One alanine on a helix of our target has almost no side chain to offer, yet two binder residues rest against it, and one hydrogen bonds to its backbone. The target is thiamine-monophosphate kinase from Clavibacter, possibly just one domain of it, and the binder is a 67-residue minibinder. Every structure and outcome here is a computed prediction, untested by experiment.

Here is the target: MAVVTTPGTASTADPSDGGADGGDADAATLGSAGELATLARIVARLPDADSADVGPGDDCAVVRAPDGRFVITTDMMIEGPDFRLAWSTPHDLGRRAATSNLADVAAMGARPTALLVAIAAPAGTRVADLEALADGLREGCILQAPGCGVVGGDLSVSDALVITVTATGDLEGRDPVLRGAPAPAT

And here is the starting binder: SKYERALRKLERIKKELEPYKHDPELKYLYKAVDRAIKTAKKNPDPEFAEWILNIIEDLVELYLKIR

Predicted complex (target, then binder):
Amino acid sequence: MAVVTTPGTASTADPSDGGADGGDADAATLGSAGELATLARIVARLPDADSADVGPGDDCAVVRAPDGRFVITTDMMIEGPDFRLAWSTPHDLGRRAATSNLADVAAMGARPTALLVAIAAPAGTRVADLEALADGLREGCILQAPGCGVVGGDLSVSDALVITVTATGDLEGRDPVLRGAPAPAT
Amino acid sequence: SKYERALRKLERIKKELEPYKHDPELKYLYKAVDRAIKTAKKNPDPEFAEWILNIIEDLVELYLKIR
Repeated sequence: MAVVTTPGTASTADPSDGGADGGDADAATLGSAGELATLARIVARLPDADSADVGPGDDCAVVRAPDGRFVITTDMMIEGPDFRLAWSTPHDLGRRAATSNLADVAAMGARPTALLVAIAAPAGTRVADLEALADGLREGCILQAPGCGVVGGDLSVSDALVITVTATGDLEGRDPVLRGAPAPAT
Repeated sequence: SKYERALRKLERIKKELEPYKHDPELKYLYKAVDRAIKTAKKNPDPEFAEWILNIIEDLVELYLKIR
């Protein structure tokens, strides 16, 4: 697998203290731990989707569409325009990212079935913060949409924290609820 | 019923949000609440309609929490 390496994040061991190093695991960053290891830690915290015949870990997921169709939506949250870490914890952001997408699916008249989660983050982002974000995503799914889960995702290094969630849902035979005015009776 | 209580709560929240429906951050919450109420009223299954409203209640709590 080709890994995008971020120059300048080479680990510099602090020689000053050899104490208990539980803090070193908590101090790991996306750049120092690498994208693959970090993604594995994130995925380990995310709920499985009951609708998935194939979940995360392959090139693609396989999600069932019981009534022959599904609703789909995506939303992007960008640090700066959409949120500020000075004002929101990573856990809060995970809850918002999940719940916002679940709400979009619900507004169409569907029950959420699966999420894809793509995260871009600065190399200096702590892995513990990304794990907290994953905990928030999990909590949103468990509390509001049990059986909905994350079926895949991606993690990349960037200059800003960006969280994109794509969600699917099952109409269960219902007509979708549309924003527009209904067609005139004829 | 639980549906009727949730609906009344969200109608109150919608009314409280109405002065902010053009606010850069709160306009999206206003729209989500308004849309969820409309979708719930159109749904003949009361349990599913209640669930729609519960998700929106959670979203409202998440938006209005200040770290």

That alanine is the target's A107, contacted by R35 and T39 from the binder's second helix. The binder's third helix lays F48, W51, I52, I55 and L59 along the site, while its D58 pairs with the target's R95. Every edit is to the binder, and each variant is compared with the best design so far, the parent.

We begin with R35→F/I55→R/D58→E, predicted to perform far worse than the parent. No reliable pose emerges. In the parent, R35 hydrogen bonds to the backbone of target V177, I55 sits against L102, A103 and Q144, and D58 pairs with R95. Putting a charge on that largely nonpolar patch could be costly, but we cannot separate the edits.

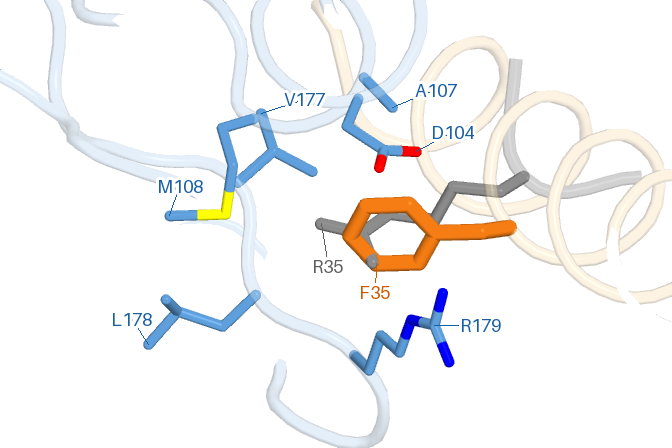
R35→F near target A107, V177 and R179, with the old side chain gray, the new one orange and target residues blue. Each close-up shows one of several predicted models, with close polar atoms joined by dashes; the discussion ignores those that don't recur across predictions.

After A32→T, the binder is expected to gain affinity. This alanine on the second helix has no steady partner, whereas threonine touches target A103 and hydrogen bonds to D104. A small branched side chain with a hydroxyl seems to suit neighboring nonpolar and acidic residues. This becomes the parent.

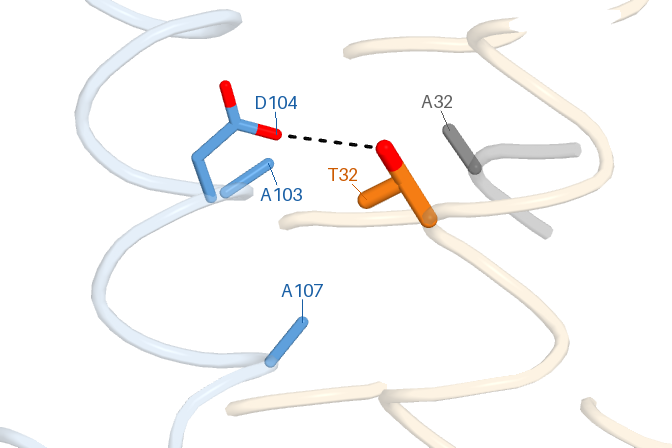
A32→T beside target A103 and D104.

The modelled effect of I55→H is strongly negative. Isoleucine lies against target A103 and Q144, and with histidine there is no dependable pose. A flat, polar ring is presumably a poor substitute for an aliphatic side chain here.

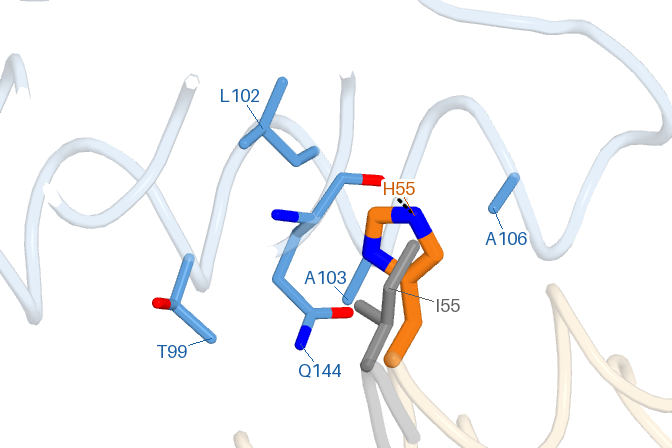
I55→H among target L102, A103, A106 and Q144.

The prediction classes T32→M/Y63→W as affinity-neutral. Methionine keeps the contact with target A103 but gives up the bond to D104. On the third helix, tryptophan leans on target R96 just as tyrosine does. The extra bulk finds no new partner, and the parent stays.

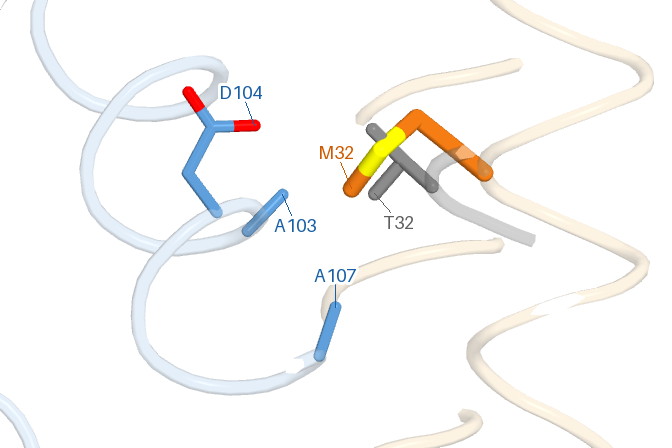
T32→M beside target A103 and D104.

It would seem that R35→Q leaves predicted affinity where it was. Arginine touches target A107, M108 and V177 but sits near R179, another positive charge. Glutamine removes that pairing and hydrogen bonds to the backbones of A107, V177 and R179, while losing M108. The position apparently needs no charge, but we keep the parent.

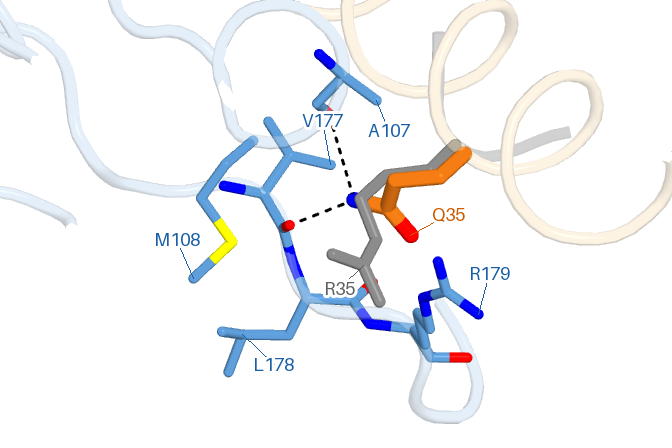
R35→Q near target A107, V177 and R179.

The K38→Y variant is computed to perform on par with the parent. Lysine, on the second helix, only grazes the target loop around V177, and tyrosine settles against that valine. Binder D34 gains a salt bridge to target R179, but T32 loses its contacts, so the changes may cancel. The edit is not kept.

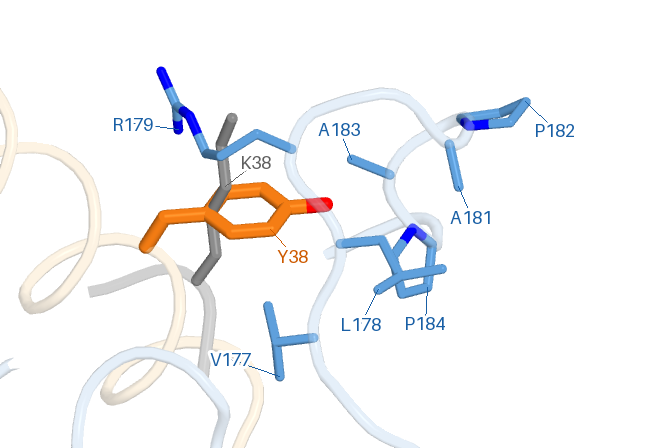
K38→Y along the target loop carrying V177, R179 and A181.

With K65→R/I66→N, at the end of the third helix, we again expect parity. Arginine preserves lysine's salt bridge to target D92. Asparagine trades isoleucine's contacts with S88, D92, L93 and R96 for a hydrogen bond to S88. This edge seems tolerant, and the parent stands.

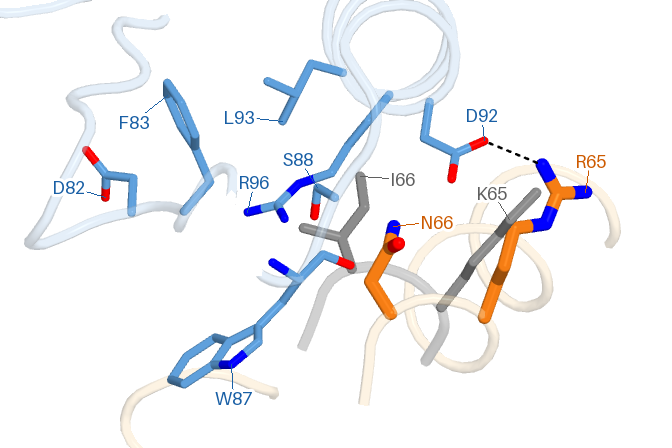
K65→R/I66→N near target S88, D92, L93 and R96.

The predicted effect of Y28→W/A36→E/K42→I, all on the second helix, is negative. Neither aromatic at 28 makes steady contact. Where the old side chains only brush the target, glutamate reaches A106 and A107, and isoleucine reaches V177 and P184. Yet binder T32 loses its hold on A103 and D104, perhaps because the larger residues displace the helix.

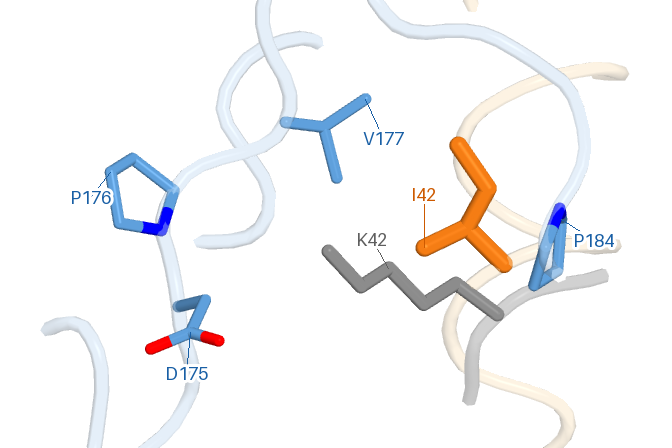
K42→I near target V177 and P184.

W51→V comes out as affinity-neutral in the prediction. Tryptophan covers target A106, R111 and P112 and hydrogen bonds to the backbone of Q144, while valine scarcely reaches R111. New contacts from binder F48, I55 and D58 may compensate. Tryptophan looks dispensable, though it stays for now.

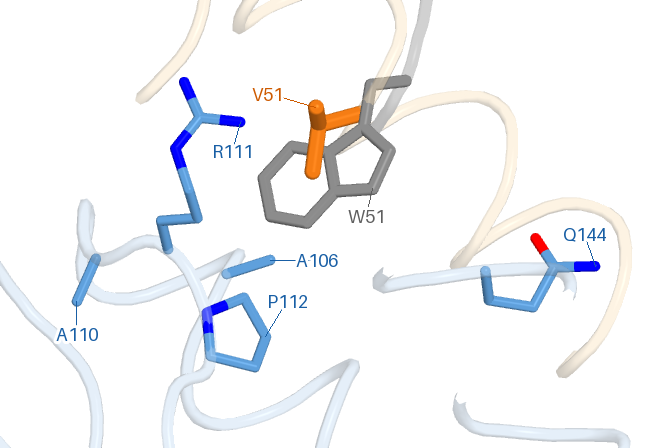
W51→V near target A106, R111, P112 and Q144.

K31→W/I55→H appears to leave modelled affinity far lower. Tryptophan reaches target A181 where lysine had no steady partner. Histidine adds L102, A106 and hydrogen bonds with Q144 to isoleucine's contacts, while binder T32 loses its own. Since histidine alone also fares badly, it is the likely cause, however well connected it looks.

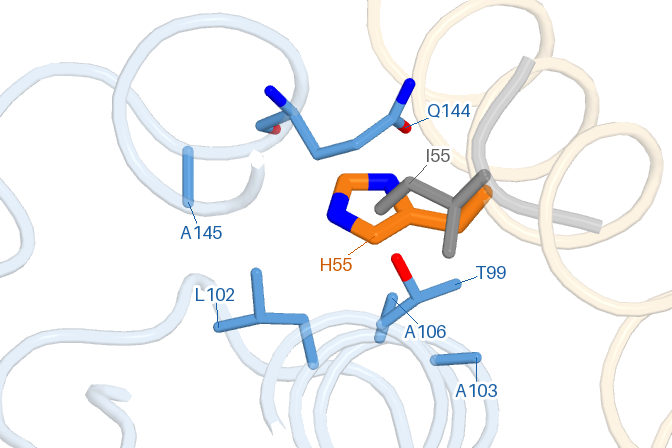
I55→H among target L102, A103, A106 and Q144.

The W51→Y/Y63→E variant is predicted to outperform the parent. Tyrosine keeps target R111 and P112, gives up A106 and Q144, and adds A145. Glutamate turns a simple contact with R96 into a salt bridge. Charge pairing is an appealing explanation, but neither edit is tested alone. Both enter the new parent.

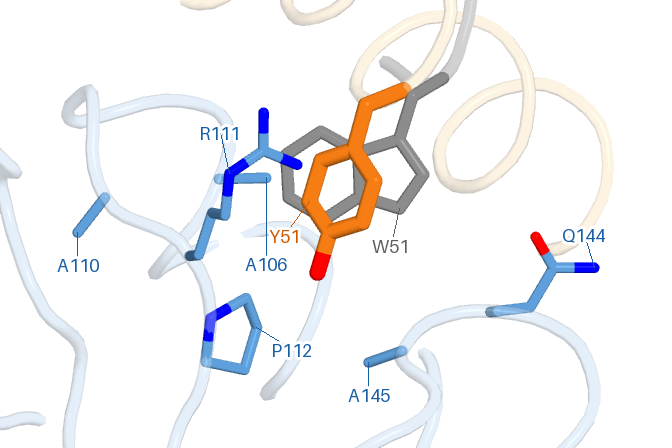
W51→Y near target R111, P112 and A145.

After Y51→P/K65→Q, the binder is expected to lose affinity. Proline loses tyrosine's contacts with target R111, P112 and A145, and glutamine loses the salt bridge to D92. Since valine was tolerated at 51, lost bulk may matter less than proline's strain on the helix or the missing charge.

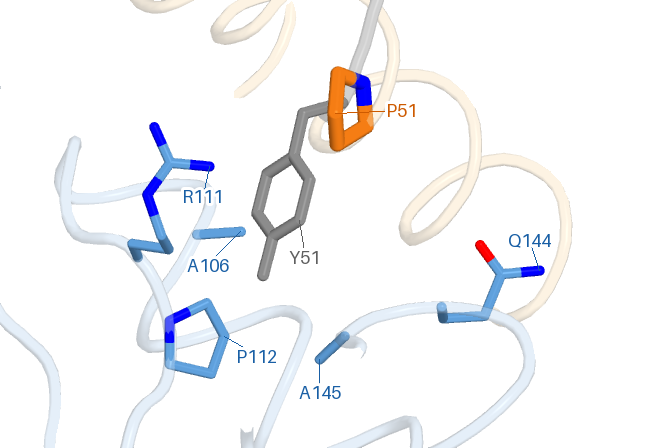
Y51→P near target R111, P112 and A145.

The computed effect of R35→E/D58→E/L62→K is strongly negative. Glutamate at 35 hardly reaches arginine's partners, despite the nearby positive R179. Glutamate at 58 keeps the salt bridge to target R95 but loses T99. Lysine replaces leucine's contacts with R95, R96 and T99 with a like charge beside R95. Lost packing and repulsion could both contribute.

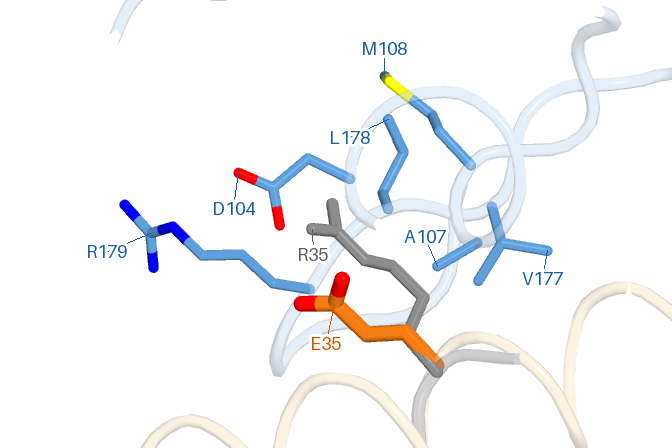
R35→E near target A107, V177 and R179.

A36→V/Y51→H is predicted to be strongly affinity-reducing. Valine touches target A107, as alanine does. Histidine exchanges tyrosine's packing for a hydrogen bond to the backbone of Q144, and binder T32, K42 and L62 each lose a contact. Crowding at 36 is possible, but the contacts do not explain so large a drop.

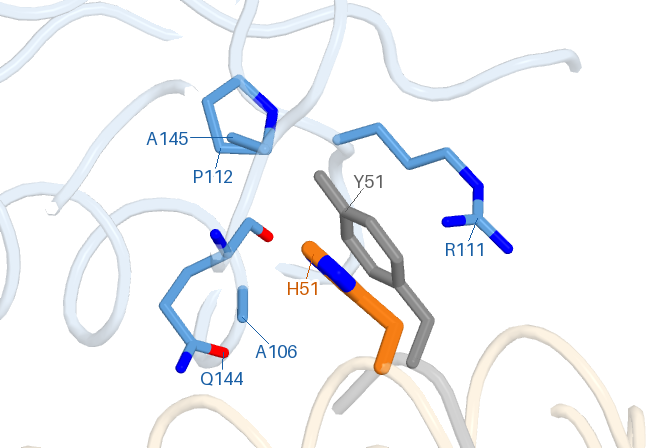
Y51→H near target R111, P112 and Q144.

It would seem that K42→L/D45→F/K65→M leaves predicted affinity lower. Leucine keeps target V177 and swaps D175 for P184. Phenylalanine, on a binder loop with no steady contact at 45 before, reaches R111 and R174. Methionine still touches D92 but cannot form a salt bridge. The added nonpolar contact may not repay removing lysines from beside two aspartates.

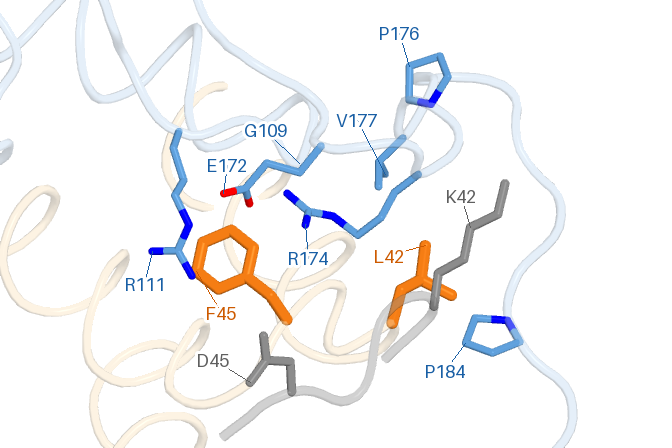
K42→L/D45→F near target R111, R174, V177 and P184.

The Y28→K/L59→A/I66→A variant is modelled to perform better than the parent. Where tyrosine had no steady partner, lysine forms salt bridges to target D75 and D104. Alanine at 59 largely gives up leucine's contacts with T99 and S100, while alanine at 66 still touches R96. The salt bridges are a plausible source of the gain, though the trimming may help too. All three edits carry forward.

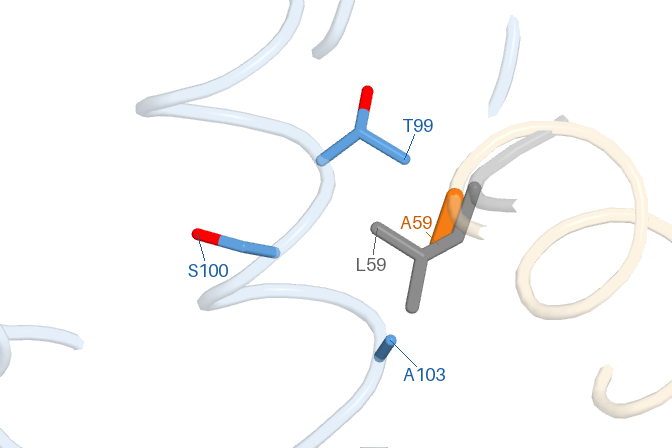
L59→A near target T99, S100 and A103.

With T39→L, we expect a loss in affinity. Threonine hydrogen bonds to the backbone of target A107. Leucine touches A107, G109 and V177 but cannot make that bond, and binder K38, K42 and N43 lose contacts with the nearby target loop. A small hydroxyl-bearing residue seems the better fit, so threonine stays.

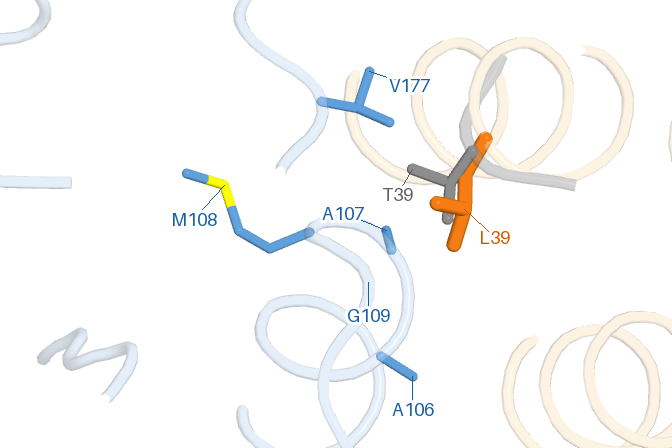
T39→L near target A107, G109 and V177.

The best design overall therefore carries Y28→K/A32→T/W51→Y/L59→A/Y63→E/I66→A. It is predicted to bind far better than the start, with a confidently modelled interface.

Here is its sequence: SKYERALRKLERIKKELEPYKHDPELKKLYKTVDRAIKTAKKNPDPEFAEYILNIIEDAVELELKAR

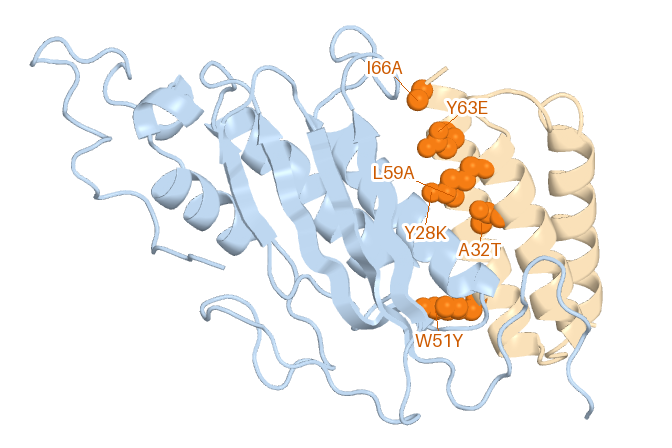
The final complex, with the target pale blue, the binder pale orange and side chains that differ from the start as orange spheres.

So what does this target want? The predictions favor compact side chains along its alanine-rich helix: isoleucine at binder position 55 against L102 and A103, threonine at 32 for A103 and D104, and threonine at 39 for the backbone of A107. Binder F48 and Y51 cover the stretch around target R111, though a smaller residue can serve at 51. Position 35 accepts arginine or glutamine, both able to donate hydrogen bonds to the target's backbone.

Around that center, the predictions favor complementary charges, although none is tested alone: binder K28 for target D75 and D104, D58 for R95, and E63 for R96, with leucine at 62 lying against those two arginines. They argue most clearly against histidine at 55 and leucine at 39. With less certainty, because the edits come in groups, they also disfavor enlarging 36, proline or histidine at 51, a positive charge at 62, and removing the charge at 65.